# Shaping a minibinder against an Aurantimonas coralicida toxin

The target is a toxin from Aurantimonas coralicida, and the sequence used here may be just one domain of it. The binding site spans two helical stretches, a short strand and nearby loops, including the start of the chain.

Target sequence: MEMADYRLSREALRDVKSIMDYTAREFGRTQADRYRAELHAAALTIVAFPRLGRPYRTSTGEFYRRHDCGRHGLFYSETDGGIVIVRILHLMMNLDDHLR

Starting binder, 81 residues: MKLSKEKEELIVFFAYFEFAALLIEYGFSSPEDLDKIIEEVMEEAKKKGFSEEELKLVRKVLENAAKQIKRFEEELEEEER

Predicted structure:
């Protein structure tokens, strides 16, 4: 049985780094550790339920799904072997500007 | 005789859900914590009476989940350089 997996794009990895740096500075290491666990759990949820996220289509026609974790949305696409998380964006951002 | 596709999906969902719940409960500080979480989920599956074939699937799912988290963490460390 082939297992589904997830990967983060290079941009999503930078998103995580920014989120973790911000959380540690503003709320301390314990809160950053908790939020990191929440992000891992959200990624596993997406792998288990890839259709759970709300559909999102950019103005240029790209097709993603969105699953929310805390104040961020995880934007992802399905692949043959799982999913790719393409961005992790704060929910107040202009999403079209960031999902190209 | 193999597990049905529906039963496999239920077992996979069990494994991911229990792993995620413990991960959130404990918070993530290091990859070593993942091995303890795996064994706790395995013990819960044994208590629920999972068959040997079901336990093998649970462990496979958990090991894959831990591998993905470890890969993620390694990639984050590379981005910090």
């Amino acid at each position: 049985m082939e297992m589904a997996d997830y990967r983060l794009s290079r941009e999503a990895l930078r998103d995580v780094k920014s989120i973790m740096d911000y959380t540690a500075r503003e709320f301390g290491r314990t809160q950053a550790d908790r939020y990191r666990a929440e992000l891992h759990a959200a990624a596993l949820t997406i792998v288990a339920f890839p259709r759970l996220g709300r559909p999102y289509r950019t103005s240029t026609g790209e097709f993603y799904r969105r699953h929310d974790c805390g104040r961020h949305g995880l934007f992802y696409s399905e692949t043959d072997g799982g999913i790719v998380i393409v961005r992790i964006l704060h929910l107040m951002m202009n999403l079209d500007d960031h999902l190209r | 005789m193999k597990l049905s596709k529906e039963k496999e999906e239920l077992i996979v969902f069990f494994a991911y859900f229990e792993f995620a719940a413990l991960l959130i409960e404990y918070g993530f500080s290091s990859p070593e914590d993942l091995d303890k979480i795996i064994e706790e989920v395995m013990e819960e599956a044994k208590k629920k009476g999972f068959s040997e074939e079901e336990l093998k699937l649970v462990r496979k799912v958990l090991e894959n989940a831990a591998k993905q988290i470890k890969r993620f963490e390694e990639e984050l460390e590379e981005e910090e350089r």

The binder meets the site mainly through its first and third helices. Each trial mutates the current lead, which at first is the starting binder. All structures and binding effects here are inferred by computation, not observed in experiments.

## 1. F72W and E79L

On the binder's third helix, Phe72 rests against target Tyr6, Leu8, Val16 and His40. Binder Glu79 forms salt bridges with target Arg10 and Arg14 and touches Leu13. What verdict describes the predicted effect of F72W with E79L?

Improvement. This variant becomes the current lead. Trp72 keeps the old contacts and adds target Leu39, while Leu79 lies against target Arg10, Leu13 and Arg14. Arginine has a greasy stem, so nonpolar contact may make up for the lost salt bridges. Either mutation could account for the gain.

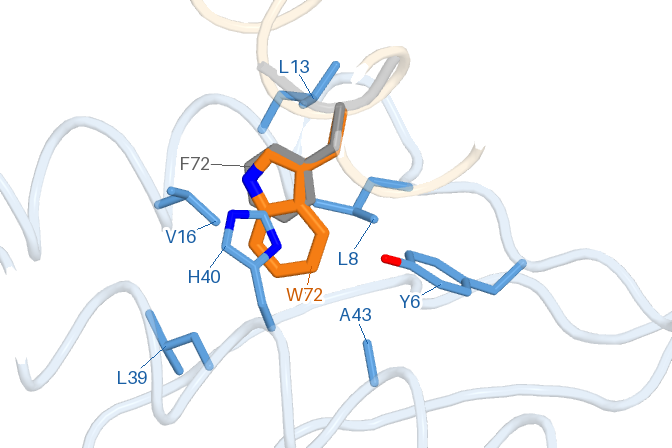
F72W among target Tyr6, Leu8, Leu13, Val16, Leu39, His40 and Ala43, with the old side chain gray, the new one orange and target residues blue. Each close-up shows one of several predicted models, with close polar atoms joined by dashes; the discussion ignores those that don't recur across predictions.

## 2. R71P and E73A

Binder Arg71 lies against the like-charged target Arg7. Binder Glu73 makes a salt bridge with target Arg36 and a hydrogen bond with His40. What consequence do R71P and E73A have for binding?

Predicted binding becomes much weaker, and the current lead stays. The variant cannot be placed reliably on the target, so its contacts are unknown. Proline may disrupt the third helix, and alanine cannot supply either of glutamate's polar bonds.

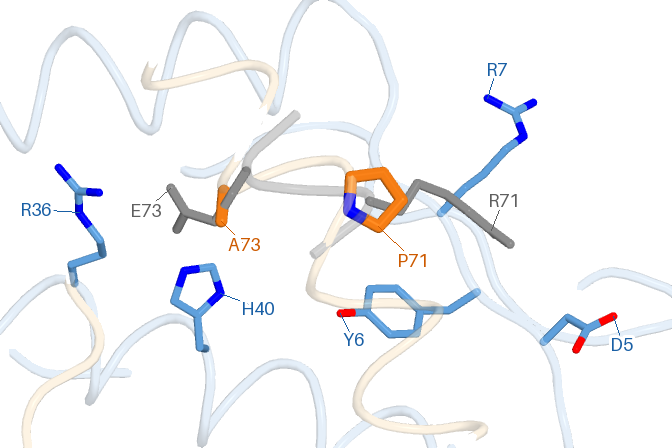
R71P and E73A, with target Asp5, Tyr6, Arg7, Arg36 and His40.

## 3. V12A and E75F

Val12, on the binder's first helix, touches target Met1, and Glu75, on the third, touches target Leu13. What would you expect from V12A with E75F?

Expect much weaker binding, probably, so neither is kept. Ala12 has no lasting contact with the target, while Phe75 meets target Arg10 and Leu13. Shortening valine may loosen the hold on Met1, or removing an acid near the target's arginines may cost attraction.

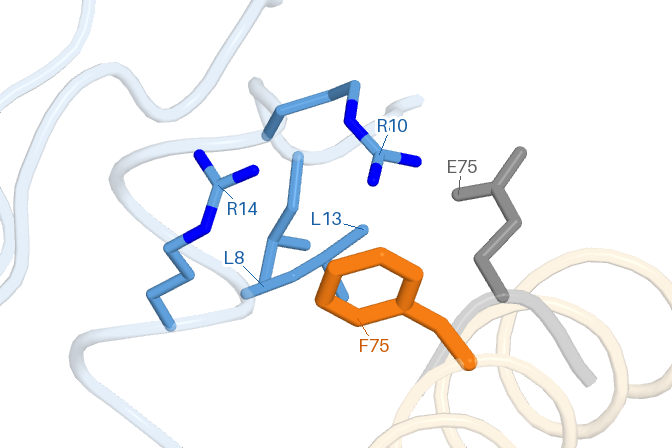
E75F, with target Leu8, Arg10, Leu13 and Arg14.

## 4. R71Q and L79Y

Binder Arg71 still sits beside target Arg7, and binder Leu79 covers target Arg10, Leu13 and Arg14. What is predicted for R71Q with L79Y?

Decline, and a large one, so the current lead stands. Gln71 makes no consistent target contact. Tyr79 keeps target Leu13 and Arg14 but trades Arg10 for Lys17. Removing a repulsion might have seemed helpful, but arginine's reach may matter more, or tyrosine may fit its patch poorly.

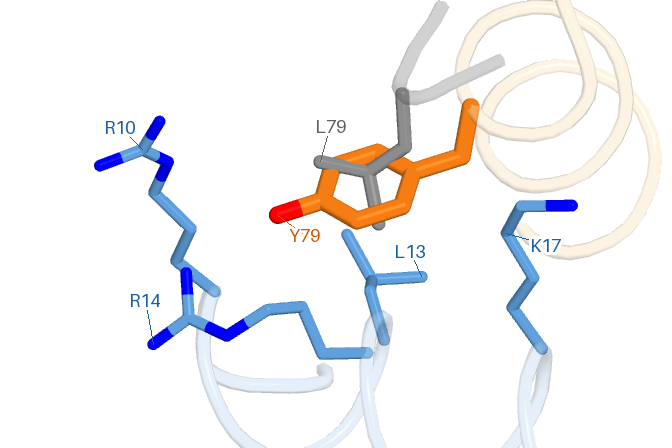
L79Y, with target Arg10, Leu13, Arg14 and Lys17.

## 5. F19H and N64H

On the binder's first helix, Phe19 touches target Leu44. On the third, Asn64 touches target Met3 and hydrogen-bonds to the backbone of Ala4. How do F19H and N64H affect binding?

Predicted binding becomes stronger, and both mutations enter the current lead. His19 still meets target Leu44. His64 preserves both of asparagine's interactions and adds a hydrogen bond to target Asp5. A ring that can both pack and hydrogen-bond plausibly suits this spot, although His19 may share the credit.

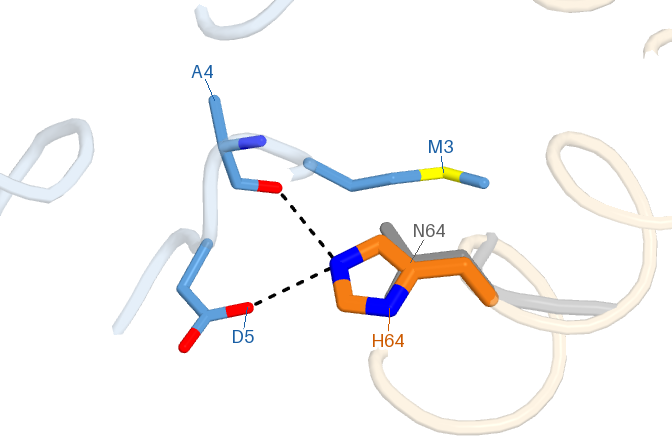
N64H, with target Met3, Ala4 and Asp5.

## 6. Q68M and I69N

Midway along the binder's third helix, Gln68 lies against target Asp5 and Tyr6, and Ile69 against target His40. What would you expect if Q68M and I69N were applied?

Much weaker binding is likely, and the pair is dropped. Met68 keeps the same neighbors, while Asn69 stays against target His40 and hydrogen-bonds to it and to Tyr6. New hydrogen bonds need not pay off: burying an amide means stripping away its water, and asparagine is a poorer helix former than isoleucine.

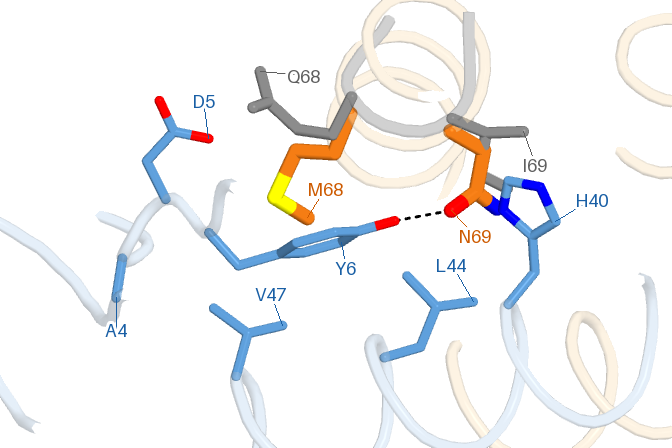
Q68M and I69N, with target Ala4, Asp5, Tyr6, His40, Leu44 and Val47.

## 7. A20I and Q68M

Ala20, on the binder's first helix, touches only target Ala41, and binder Gln68 lies against target Asp5 and Tyr6. Which word sums up the prediction for A20I with Q68M?

Improvement. Both are carried into the current lead. Ile20 extends across target Ala41, Leu44 and Thr45, probably filling space that alanine left empty. Met68 retains glutamine's neighbors. Elsewhere, binder Arg71 gains a salt bridge with target Asp5, while binder His64 loses its bond to that residue. Since Q68M appears in both this trial and the previous one, I69N is the likelier cause of the earlier drop.

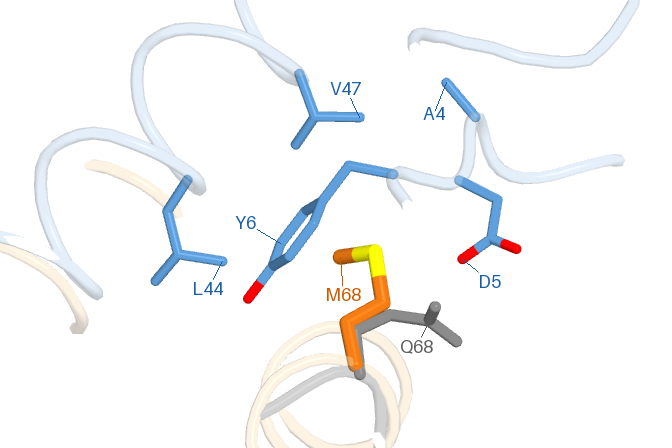
Q68M, with target Ala4, Asp5, Tyr6, Leu44 and Val47.

## 8. Y16Q and H64R

Tyr16, on the binder's first helix, covers target Leu44, Val47 and Ala48. Binder His64 touches target Met3 and bonds to the Ala4 backbone. What do Y16Q and H64R do to binding?

Modelled binding becomes far weaker, leaving the current lead in place. Gln16 falls out of steady contact, and Arg64 keeps target Met3 but loses the backbone bond. Binder His19 and Ile20 also come away from target Leu44, which suggests that the first helix's nonpolar grip has loosened.

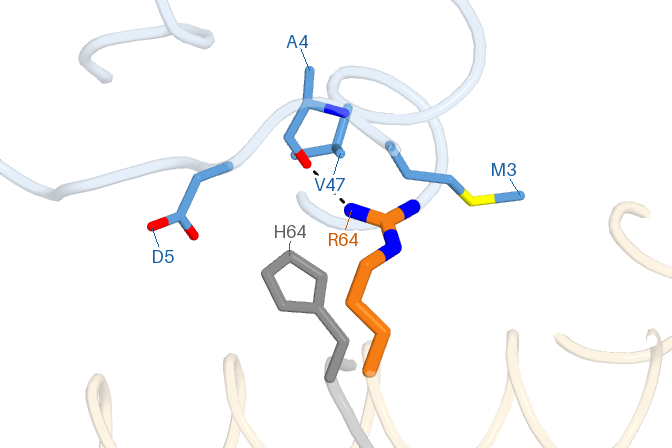
H64R, with target Met3, Ala4, Asp5 and Val47.

## 9. H64L and E73Q

Binder His64 engages target Met3 and the Ala4 backbone, while binder Glu73 bonds with target Arg36 and His40. What should you expect from H64L with E73Q?

Expect a large drop in binding, most likely, so neither is adopted. Leu64 touches target Met3 but has no side-chain group for a hydrogen bond. Gln73 only grazes target Arg36 and loses His40. Glutamine nearly matches glutamate in shape, so the charge may matter, though the two mutations' effects cannot be separated.

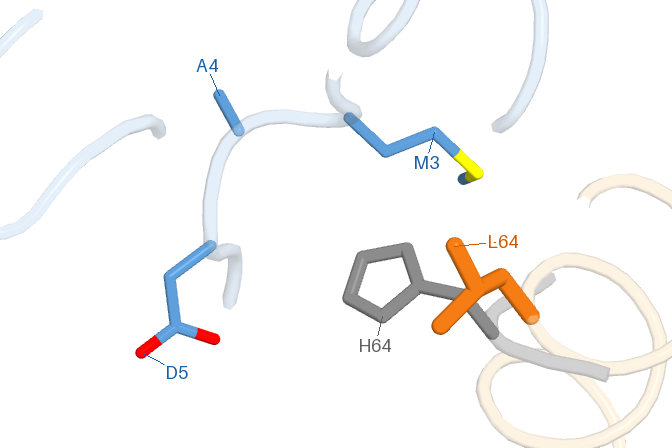
H64L, with target Met3, Ala4 and Asp5.

## 10. R71H and L79I

Binder Arg71 now forms a salt bridge with target Asp5, bonds to the Tyr6 backbone and lies beside Arg7. Binder Leu79 touches target Leu13 and Arg14. What is the predicted result of R71H with L79I?

Decline. The loss is clear, though milder than the earlier ones, and the current lead remains. His71 has no stable target contact, whereas Ile79 keeps leucine's neighbors and adds target Lys17. Losing arginine's long reach to the strand is the more apparent explanation.

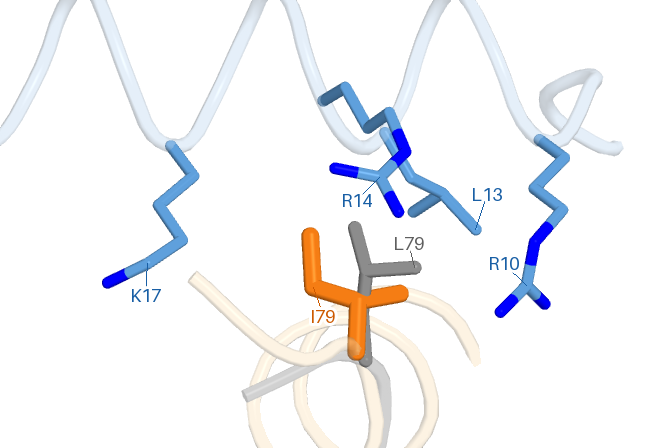
L79I, with target Arg10, Leu13, Arg14 and Lys17.

## 11. S29R and H64F

Ser29, in a binder loop, only brushes target Asp33 and Arg36. Binder His64 holds target Met3 and the Ala4 backbone. What consequence do S29R and H64F have?

Computed binding becomes much weaker, so both are discarded. Arg29 merely skims target Asp33. Phe64 touches target Met3 and Val47 but loses the backbone hydrogen bond. Arginine, leucine and phenylalanine at binder position 64 all lose that bond in poorly performing variants, which suggests it matters, though each comes with a second mutation.

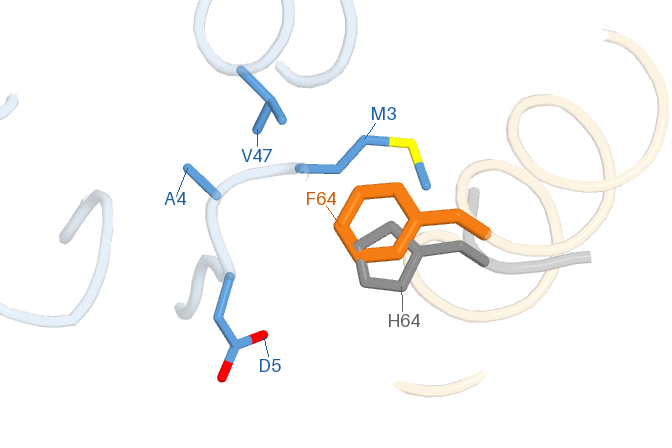
H64F, with target Met3, Ala4, Asp5 and Val47.

## 12. F13I and L76M

Phe13, on the binder's first helix, meets target Phe49. Leu76, on the third, meets target Val16 and Lys17. What would you expect from F13I with L76M?

Expect roughly unchanged binding, so the current lead is retained. Ile13 still touches target Phe49, and Met76 adds target Leu13 to the existing contacts. Both positions seem to accept another sizeable nonpolar side chain.

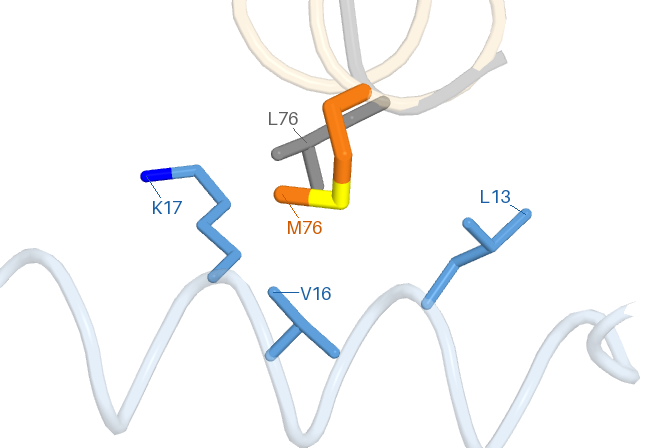
L76M, with target Leu13, Val16 and Lys17.

## 13. Y16A and L23V

On the binder's first helix, Tyr16 spans target Leu44, Val47 and Ala48, and Leu23 touches target His40 and Ala41. What verdict fits the prediction for Y16A with L23V?

Decline, by a wide margin, and neither is kept. Ala16 hardly reaches target Ala48, and Val23 shifts to target Ala37. Binder Phe28 also loses its backbone hydrogen bond with target Asp33. Shrinking both side chains probably leaves the target helix poorly covered, and the lost tyrosine contacts echo trial 8.

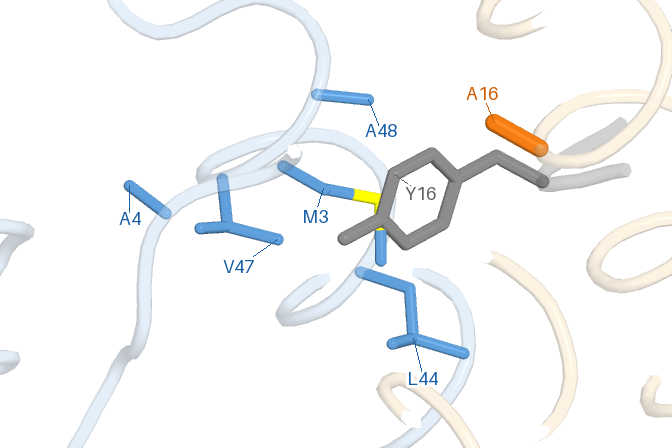
Y16A, with target Met3, Ala4, Leu44, Val47 and Ala48.

## 14. W72M and E80D

Binder Trp72 nestles among target Tyr6, Leu8, Val16, Leu39, His40 and Ala43. Glu80, near the binder's end, touches target Lys17. What effect do W72M and E80D have on binding?

Essentially none is predicted, and the current lead stays. Met72 reaches only target Leu8, Val16 and His40, while Asp80 forms a salt bridge with target Lys17. Methionine may cover the part of the pocket that counts, or the salt bridge may offset a loss.

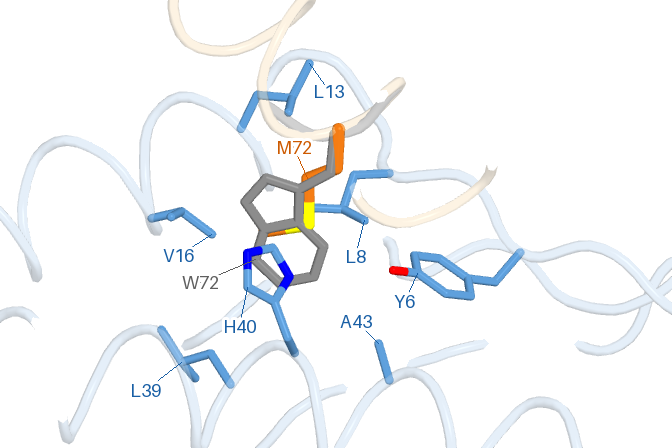
W72M, with target Tyr6, Leu8, Leu13, Val16, Leu39, His40 and Ala43.

## 15. I24K and W72M

Ile24, on the binder's first helix, touches target Glu38 and Ala41, and binder Trp72 occupies the pocket around target Leu8, Val16 and His40. What would you expect from I24K with W72M?

Probably about the same binding, so the current lead is unchanged. Lys24 keeps both neighbors without forming a salt bridge to target Glu38. Met72 makes the same contacts as in trial 14. Its tolerance alongside two different mutations suggests that this pocket does not require a ring.

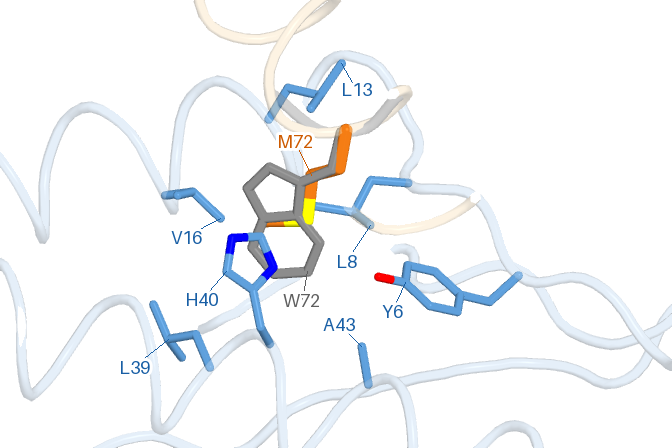
W72M, with target Tyr6, Leu8, Leu13, Val16, Leu39, His40 and Ala43.

## 16. H19Y and E80D

Binder His19 touches target Leu44, and binder Glu80 touches target Lys17. What change is predicted for H19Y with E80D?

None, or close to it, and the pair is not adopted. Tyr19 keeps target Leu44, as phenylalanine and histidine do, so several rings appear to serve. Asp80 again pairs with target Lys17 without evident benefit, perhaps because water competes for salt bridges at an interface's edge.

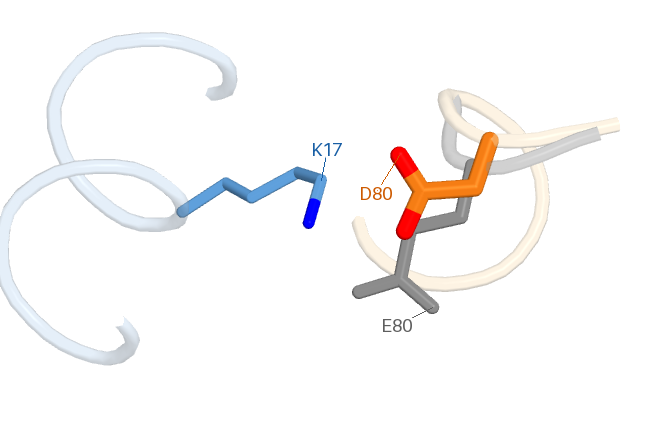
E80D, with target Lys17.

## What this target wants from a binder

The best design is the one from trial 7, carrying F19H, A20I, N64H, Q68M, F72W and E79L. It is predicted to bind far better than the starting binder, with a confidently modelled interface.

Final sequence: MKLSKEKEELIVFFAYFEHIALLIEYGFSSPEDLDKIIEEVMEEAKKKGFSEEELKLVRKVLEHAAKMIKRWEEELEELER

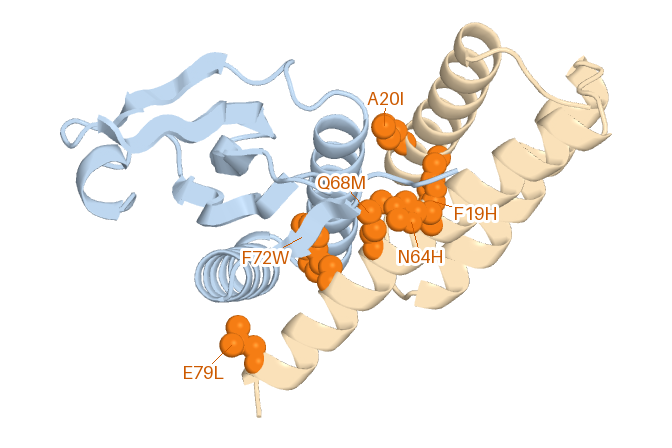
The final complex, with the target pale blue, the binder pale orange and side chains that differ from the start as orange spheres.

Because the mutations come in pairs, the lessons for single positions are inferences. The predictions favor generous nonpolar coverage of the target helix from His40 to Ala48, with binder Tyr16, Ile20 and Leu23 on one side and Ile69 on the other. They also favor a large nonpolar side chain at binder position 72, where tryptophan and methionine both serve, and leucine at 79 against target Leu13 and Arg14.

Around that packing, they favor specific polar contacts: binder His64 to the target's Ala4 backbone, binder Arg71 to target Asp5 and the Tyr6 backbone, and binder Glu73 to target Arg36 and His40. Binder positions 13, 19, 24, 76 and 80 appear more forgiving.

The predictions argue against losing the ring at binder position 16, the backbone hydrogen bond at 64, the arginine at 71 or the acid at 73. Asparagine at 69 also looks unfavorable, as does V12A combined with E75F. An extra contact or salt bridge is not enough by itself to improve predicted binding.